# Nanobody mutations at the surface of a Spiroplasma ribonuclease P protein

The nanobody covers a patch of the Spiroplasma ribonuclease P protein component made up of a helix, the loop that follows it and neighboring strands. The helix presents both polar and nonpolar side chains, the loop a leucine and an arginine, and the strands a largely aromatic surface.

Target sequence: MKKKYIVKKNHEFQEIIGLRVFIKTDPYYIYFRKNNLNYPRFGISVGKKLGNAVLRNKVRRQIRSMITIDPNLNIQGYDYIIIVKKNYFKNSYFINKEVLLKNLKK

Starting nanobody sequence: QVQLQESGGGLVQAGGSLRLSCAASAAISSFIMVGWYRQAPGKERAAAAAANSSGRTFAADSVKGRFTISRDNAKNTVYLQMNSLKPEDTAVYYCAASYTYYGPYDYWGQGTQVTVSS

The predicted pose of the binder on its target:
């Protein structure tokens, strides 16, 4: 995933989640906020309670691989923060991907 | 079990100001997030303002620059300063608090009515 599609700065992360407007799913809370860009951006949070750093980085890599941005899609730009919940680990990769993509196109 | 109680609502003319207070039965310094929500007649409850434990604040676009959330840990109270009030700000206002940065708020108040006349 190109760096321009990544929400990196902590202050941006806090702006997107600060009003606590989110979609609740089994494996995720998905926060979103309209941006002034022509493309979406993504931040991924895996809480320390879910596992050690190796596990958390593996989950981040899995979620980045699930996200498919078709450059020909005519969609409005949103910033997304994906908060991983415990039930992520109870589902297959395919199920977790399907839930994620269904909710990123709002 | 934490209890939140709002006060300071009422009737005010457009352009006026109100300050809402939210008294907590537990130390508000222990909350990671506090917030104010509002529900206008016939509408869903919507976020108005929030603050995290580091003092950073957030506001909905519709109230940005007009509403300011704050906490007073010594008085165990969360405030919402509402300036330049408009009739569309008429709603029941709810205080909310949570021990987490994200997810649903854990505790909610009963609400206080704010009515803005034109």
């Amino acid at each position: 995933m190109k760096k321009k599609y990544i929400v990196k700065k902590n202050h941006e992360f806090q702006e997107i989640i600060g009003l606590r407007v989110f979609i609740k799913t089994d494996p995720y809370y998905i926060y979103f906020r309209k941006n002034n860009l022509n493309y979406p951006r993504f931040g991924i949070s895996v809480g320390k309670k879910l596992g050690n750093a190796v596990l958390r980085n593996k989950v981040r890599r899995q979620i980045r691989s699930m996200i498919t941005i078709d450059p020909n899609l005519n969609i409005q730009g949103y910033d997304y923060i994906i908060i991983v919940k415990k039930n992520y680990f109870k589902n297959s990769y395919f199920i977790n991907k399907e839930v994620l993509l269904k909710n990123l196109k709002k | 079990q934490v209890q939140l109680q709002e006060s300071g609502g009422g009737l005010v003319q457009a352009g006026g100001s109100l300050r809402l207070s939210c008294a907590a039965s537990a130390a508000i310094s222990s909350f990671i997030m506090v917030g104010w929500y509002r529900q206008a007649p016939g509408k869903e409850r919507a976020a108005a303002a929030a603050a995290n434990s580091s003092g950073r604040t957030f506001a909905a676009d519709s109230v940005k620059g007009r509403f300011t959330i704050s906490r007073d840990n010594a008085k165990n109270t969360v405030y919402l300063q509402m300036n330049s009030l408009k009739p569309e700000d008429t709603a029941v206002y709810y205080c909310a608090a949570s021990y987490t940065y994200y997810g649903p708020y854990d505790y909610w108040g009963q609400g206080t009515q704010v009515t803005v006349s034109s």

Every structure and effect described here is computed rather than measured. Numbering runs sequentially along each chain and follows no antibody scheme. All mutations are in the binder, and each design is compared with the baseline, the best design up to that point.

At the start, the binder's CDR2 lies against the target helix, and framework residues Tyr37 and Ala47 meet target Leu19. CDR3 surrounds target Arg20 with backbone hydrogen bonds and extends onto the strands.

## Met33→Phe and Ala59→Leu

Met33 in CDR1 rests against target Arg20, while Ala59 in CDR2 only grazes target Leu19. The design outperforms the starting nanobody in silico by a wide margin and becomes the baseline. Phe33 keeps the contact with target Arg20 and adds Gly18, whereas Leu59 stays peripheral. A flat ring plausibly suits the exposed backbone at a glycine, although neither mutation is tested alone.

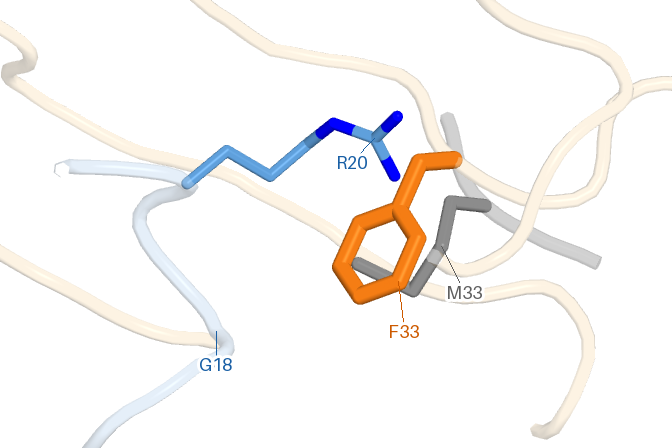
Met33→Phe is shown with the old side chain in gray, the new one in orange, and target Gly18 and Arg20 in blue. Only one of the repeated predictions is pictured each time, with dashes for its possible hydrogen bonds; only those that persist from model to model count as bonds in the text.

## Gly103→Lys and Tyr105→Pro

In CDR3, the backbone of Gly103 hydrogen-bonds to target Arg20 and Tyr31, and Tyr105 leans on the same arginine. This pair greatly underperforms the baseline in silico and is dropped. The prediction no longer places the binder reliably. Lysine may crowd the glycine site, and proline may distort the loop while removing a ring from beside the arginine.

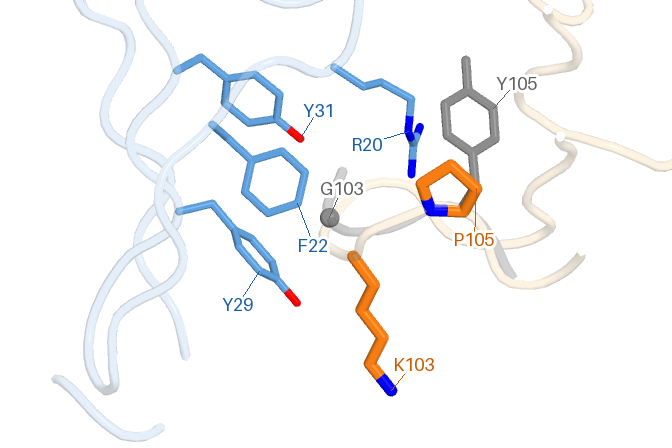
Gly103→Lys and Tyr105→Pro are overlaid on the earlier design's pose, with target Arg20, Phe22, Tyr29 and Tyr31.

## Asn52→His and Tyr102→Ala

Asn52 in CDR2 brushes target Gln14. Tyr102 in CDR3 sits against target Ile17, Tyr29, Tyr31 and Ile83, and its backbone bonds to Arg20. In silico, the design underperforms severely and is not kept. No dependable binding geometry emerges. Losing the ring that covers this hydrophobic patch is the likelier cause, though histidine may contribute.

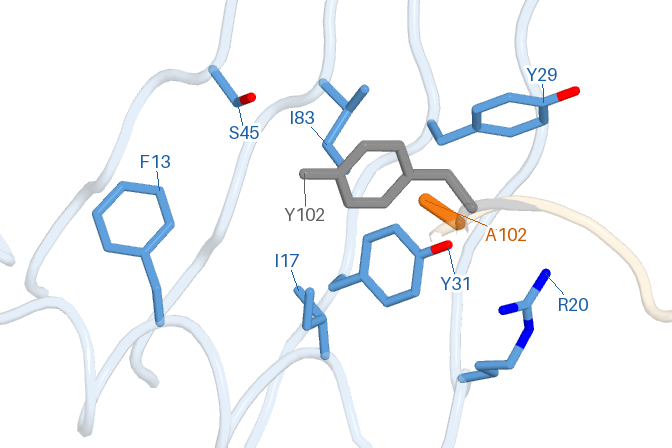
Tyr102→Ala appears among target residues including Ile17, Arg20, Tyr29, Tyr31 and Ile83.

## Leu59→Val and Tyr105→Phe

Leu59 has only marginal contact with target Leu19, and Tyr105 lies against target Arg20. The design underperforms in silico, so both residues stay. Val59 and Phe105 make the same contacts as their predecessors, leaving the loss unexplained.

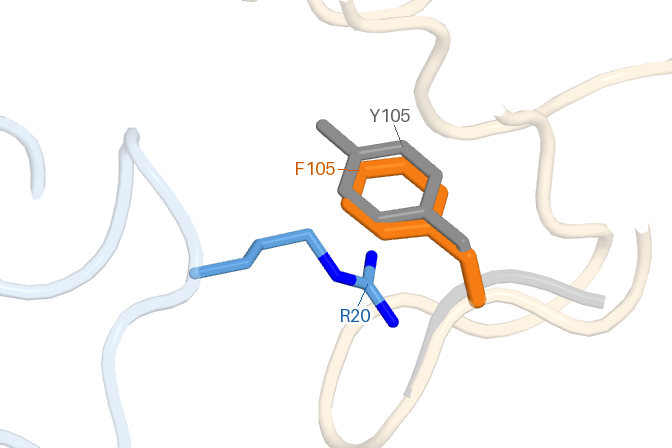
Tyr105→Phe is shown beside target Arg20.

## Arg56→Glu and Tyr102→Leu

Arg56 in CDR2 forms a salt bridge with target Glu15, touches His11 and Gln14, and hydrogen-bonds to the His11 backbone. Binder Tyr102 covers the patch around target Ile17 and Tyr31. Together the mutations underperform heavily in silico and are discarded. The binder's placement becomes uncertain. Glutamate may repel target Glu15, and leucine may be too short to replace the ring.

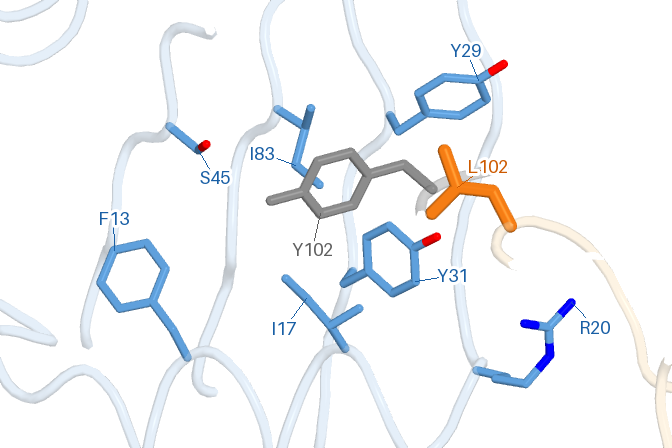
Tyr102→Leu is drawn with target residues including Ile17, Arg20, Tyr29, Tyr31 and Ile83.

## Tyr101→Trp and Gly103→Tyr

Both CDR3 residues hydrogen-bond to target Arg20 through their backbones, and Gly103 also bonds to target Tyr31. The baseline far outperforms this design in silico and is retained. The modelled complex is too uncertain to read, but two enlarged side chains could keep the loop from settling around the arginine.

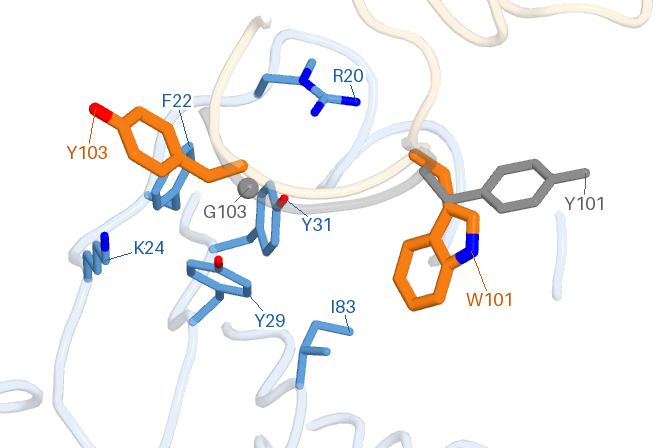
Tyr101→Trp and Gly103→Tyr are overlaid on the earlier design's pose, with target residues including Arg20, Phe22, Tyr29 and Tyr31.

## Tyr101→Trp

Here Tyr101, with its backbone bond to target Arg20, changes alone. The mutation underperforms in silico and is set aside. Trp101 keeps that bond and reaches target Gln14, but binder Tyr37 loses its hydrogen bond to the target Leu19 backbone, and binder Tyr102 leaves target Ile17. The larger ring appears to gain its contact by shifting other parts of the interface.

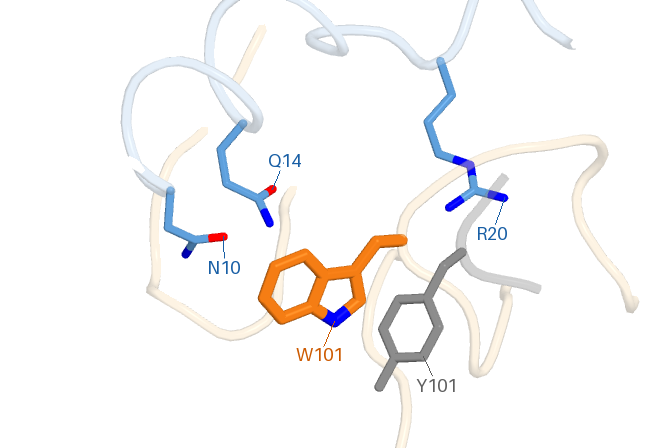
Tyr101→Trp is shown with target Asn10, Gln14 and Arg20.

## Gly103→Ser

Gly103 bonds through its backbone to target Arg20 and Tyr31. Serine underperforms by a large margin in silico, and glycine stays. Ser103 touches target Tyr29 but makes neither backbone bond. Binder Thr100 loses a hydrogen bond to target Arg20, binder Arg56 trades its contacts with target His11 for packing against Glu15, and binder Tyr101 meets target Gln14. Such disruption from a small side chain suggests that the loop needs glycine's size or backbone flexibility.

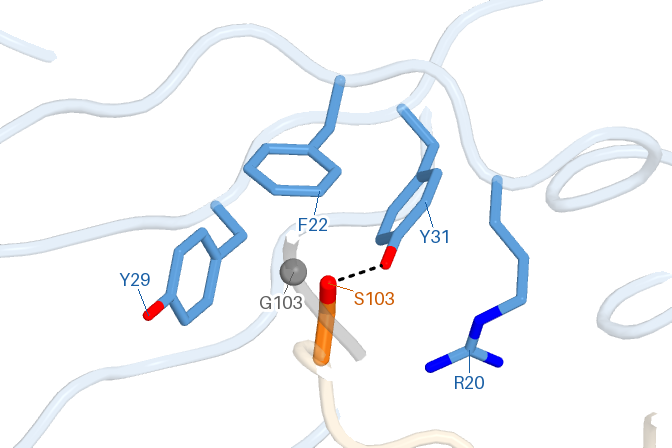
Gly103→Ser appears with target Arg20, Phe22, Tyr29 and Tyr31.

## Asn52→Asp and Thr100→Gln

Asn52 lies at the edge of target Gln14, while Thr100 in CDR3 bonds to target Arg20 through both backbone and side chain. This design outperforms the baseline in silico, and both mutations carry forward. Asp52 remains peripheral, and Gln100 keeps only the backbone bond. Binder Ala50 loses contact with target Leu19, as does binder Arg56 with target His11. These losses do not explain the gain, which cannot be assigned to either mutation.

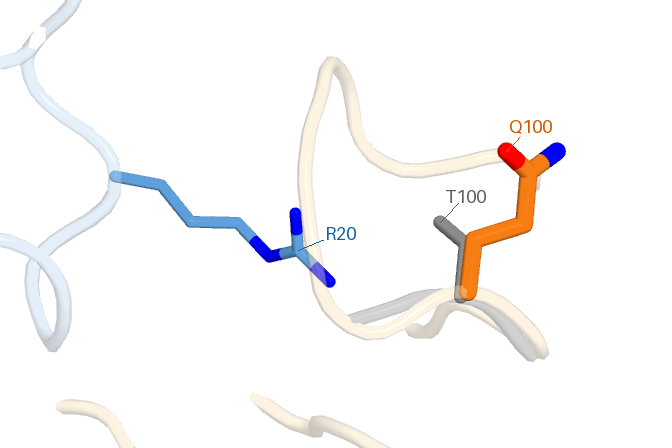
Thr100→Gln is shown next to target Arg20.

## Asp52→Thr and Ser98→Val

Asp52 makes glancing contact with target Gln14, as Ser98 in CDR3 does with target Arg20. The pair underperforms sharply in silico and is dropped. No reliable arrangement of the complex results. Both new side chains branch near the backbone and might disturb their loops, but the sparse original contacts offer little explanation.

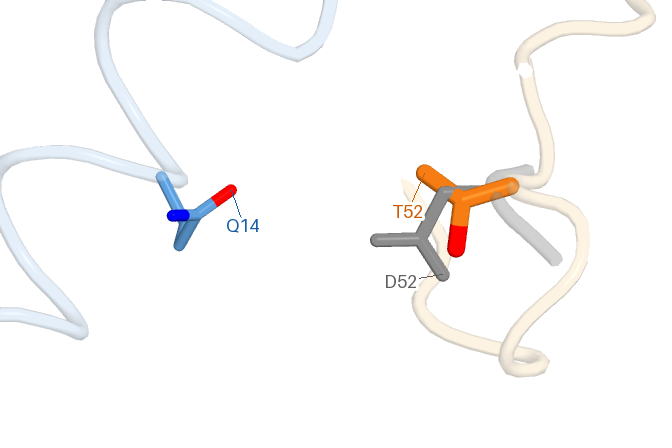
Asp52→Thr is overlaid on the earlier design's pose, near target Gln14.

## Phe58→Lys

Phe58 in CDR2 spreads across target Gln14, Glu15, Gly18 and Leu19. In silico, lysine greatly underperforms phenylalanine, which is kept. Lys58 forms a salt bridge with target Glu15 and still touches Gly18 and Leu19, but leaves Gln14, to which binder Arg56 now hydrogen-bonds. Binder Phe33 loses target Gly18, and binder Tyr102 loses target Phe13 and its backbone bond to Arg20. The new charge pair apparently cannot replace a ring lying over the end of the helix.

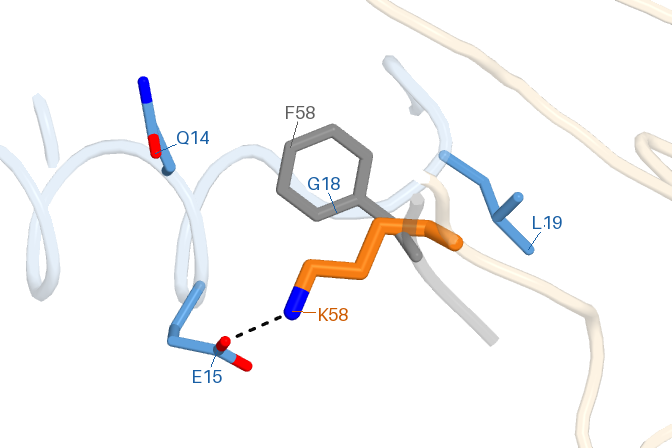
Phe58→Lys is drawn with target Gln14, Glu15, Gly18 and Leu19.

## Tyr101→Ile and Gly103→Ala

In this baseline, Tyr101 touches target Gln14 and Ile17 and hydrogen-bonds to Gln14. Its backbone binds target Arg20, as does that of Gly103, which also bonds to target Tyr31. The design underperforms severely in silico and is discarded. Its position on the target is unresolved. Isoleucine lacks a hydrogen-bonding side chain, and even alanine's methyl group may be too much at the glycine site.

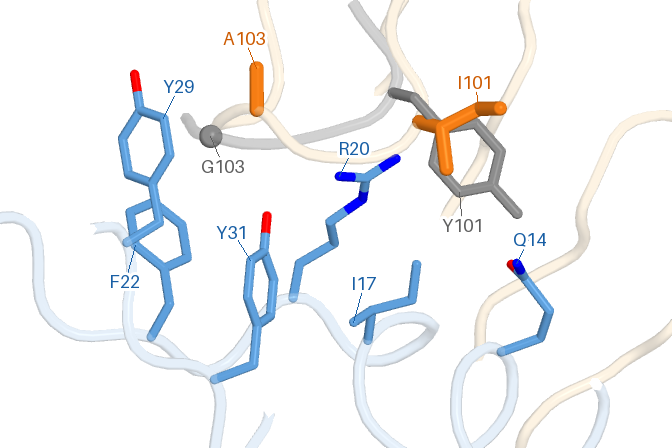
Tyr101→Ile and Gly103→Ala appear with target residues including Gln14, Ile17, Arg20 and Tyr31.

## Phe58→Asp and Tyr101→Val

Both rings meet the target helix, Phe58 at target Gln14, Glu15 and Gly18, and Tyr101 at target Gln14 and Ile17. Replacing them gives a design that underperforms greatly in silico, so the baseline stands. The prediction yields no trustworthy interface. Lost aromatic coverage is a likely cause, perhaps compounded by repulsion between aspartate and target Glu15.

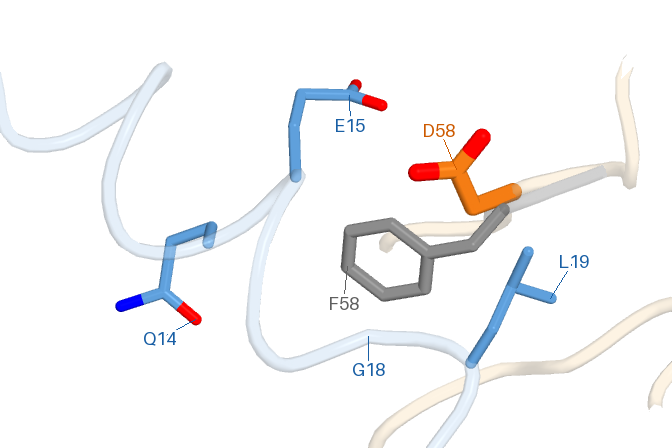
Phe58→Asp is overlaid on the earlier design's pose, with target Gln14, Glu15, Gly18 and Leu19.

## Tyr102→Glu and Gly103→Met

Tyr102 now contacts target Phe13, Ile17, Tyr31 and Ile83, and both it and Gly103 bond to target Arg20 through the backbone. The mutations underperform by a wide margin in silico and are not kept. The binder has no well-defined placement. Either a charge on the hydrophobic patch or bulk at the glycine site could account for this.

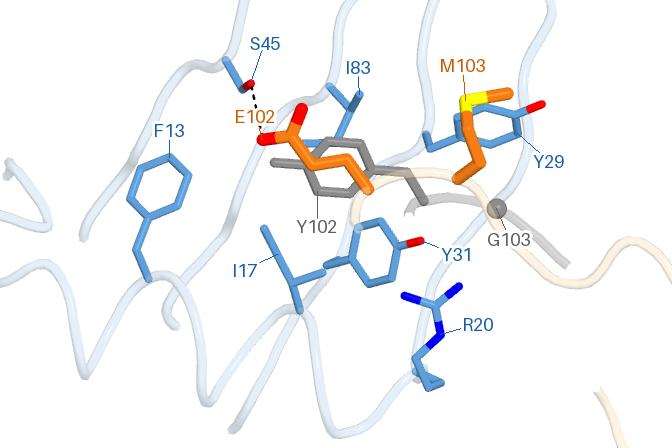
Tyr102→Glu and Gly103→Met are shown with target residues including Phe13, Ile17, Arg20, Tyr31 and Ile83.

## Leu59→Ile and Gly103→Ile

Leu59 skims target Leu19, while Gly103 supplies backbone bonds to target Arg20 and Tyr31. In silico, the baseline far outperforms this design and remains in place. The new contacts cannot be assigned with confidence. Given the result with serine alone, the isoleucine replacing Gly103 is the more probable cause.

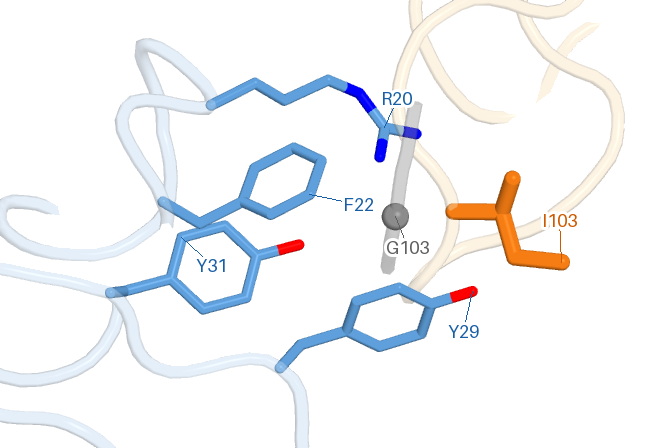
Gly103→Ile is overlaid on the earlier design's pose, with target Arg20, Phe22, Tyr29 and Tyr31.

## Phe33→Trp

Phe33 lies over target Gly18 and Arg20. Tryptophan underperforms heavily in silico and is dropped. Trp33 keeps both contacts, and binder Ala50 gains a contact with target Gly18, binder Lys64 a salt bridge with target Glu15, and binder Tyr102 a hydrogen bond to target Ser45. However, binder Phe58 loses target Gly18 and Leu19, and Tyr102 loses target Phe13. The larger ring seems to displace nonpolar packing that matters more than the added contacts.

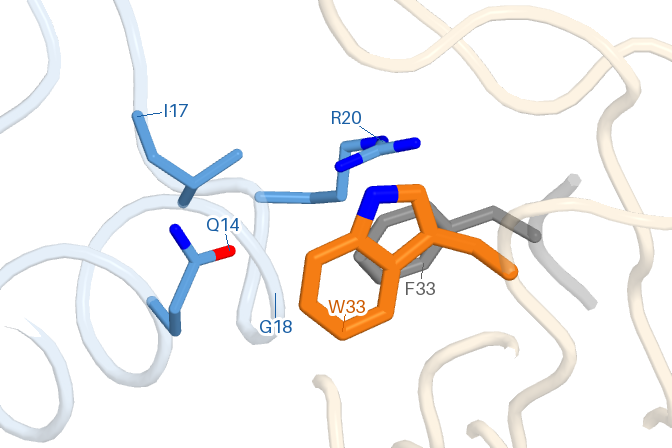
Phe33→Trp appears with target Gln14, Ile17, Gly18 and Arg20.

## Ile32→Lys

Ile32 in CDR1 makes no consistent contact with the target. The mutation outperforms the baseline in silico and carries forward. Lys32 has no persistent target partner either, so contacts do not explain the gain. A charged side chain may simply suit this position better if it faces solvent.

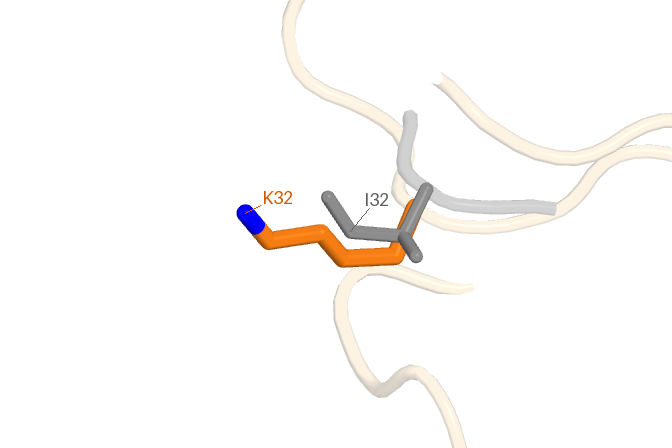
Ile32→Lys is shown with no target residue close enough to be drawn.

## Ser98→Thr

Ser98 only just reaches target Arg20. The design underperforms in silico, and serine is retained. Thr98 is equally peripheral, and binder Ala50 regains contact with target Leu19, neither of which explains the loss. Together with the earlier valine design, this hints that branching here is unfavorable.

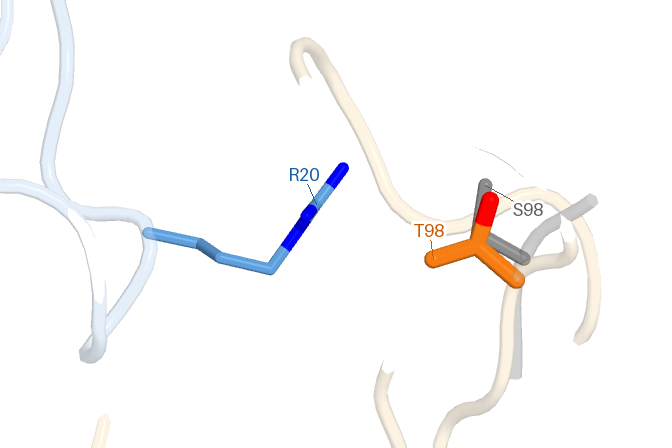
Ser98→Thr is drawn beside target Arg20.

## Final design

The best design carries Ile32→Lys, Met33→Phe, Asn52→Asp, Ala59→Leu and Thr100→Gln. It far outperforms the starting nanobody in silico, and its interface is predicted with confidence.

Final sequence: QVQLQESGGGLVQAGGSLRLSCAASAAISSFKFVGWYRQAPGKERAAAAAADSSGRTFLADSVKGRFTISRDNAKNTVYLQMNSLKPEDTAVYYCAASYQYYGPYDYWGQGTQVTVSS

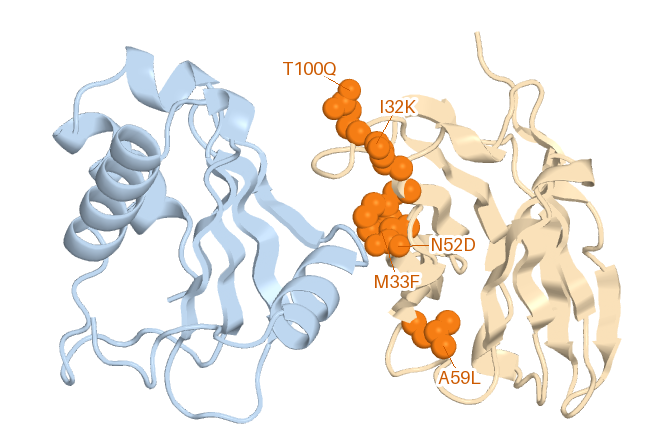
The whole final complex is shown with the target in pale blue, the binder in pale orange and the side chains that differ from the start as orange spheres.

## What the predictions favor

The predictions favor a CDR3 whose backbone, from Gln100 to Gly103, hydrogen-bonds to target Arg20. Binder position 103 is best left as glycine, since every design replacing it underperforms greatly, including serine alone. The favored loop sets Tyr101 against target Gln14 and Ile17, Tyr102 on the hydrophobic patch around target Tyr31 and Ile83, Pro104 on target Phe22 and Tyr29, and Tyr105 against target Arg20. Support for Tyr102 and Tyr105 comes only from paired mutations, and Pro104 is untested.

Around target Gly18, the predictions favor phenylalanine at binder positions 33 and 58. They disfavor tryptophan at 33 or 101, charge at 58 and probably at 102, and branching at 98. New salt bridges do not compensate for lost aromatic packing in these designs. Away from the main contacts, lysine is preferred to isoleucine at binder position 32, while Asp52 and Leu59 are favored only as members of the pairs that introduce them.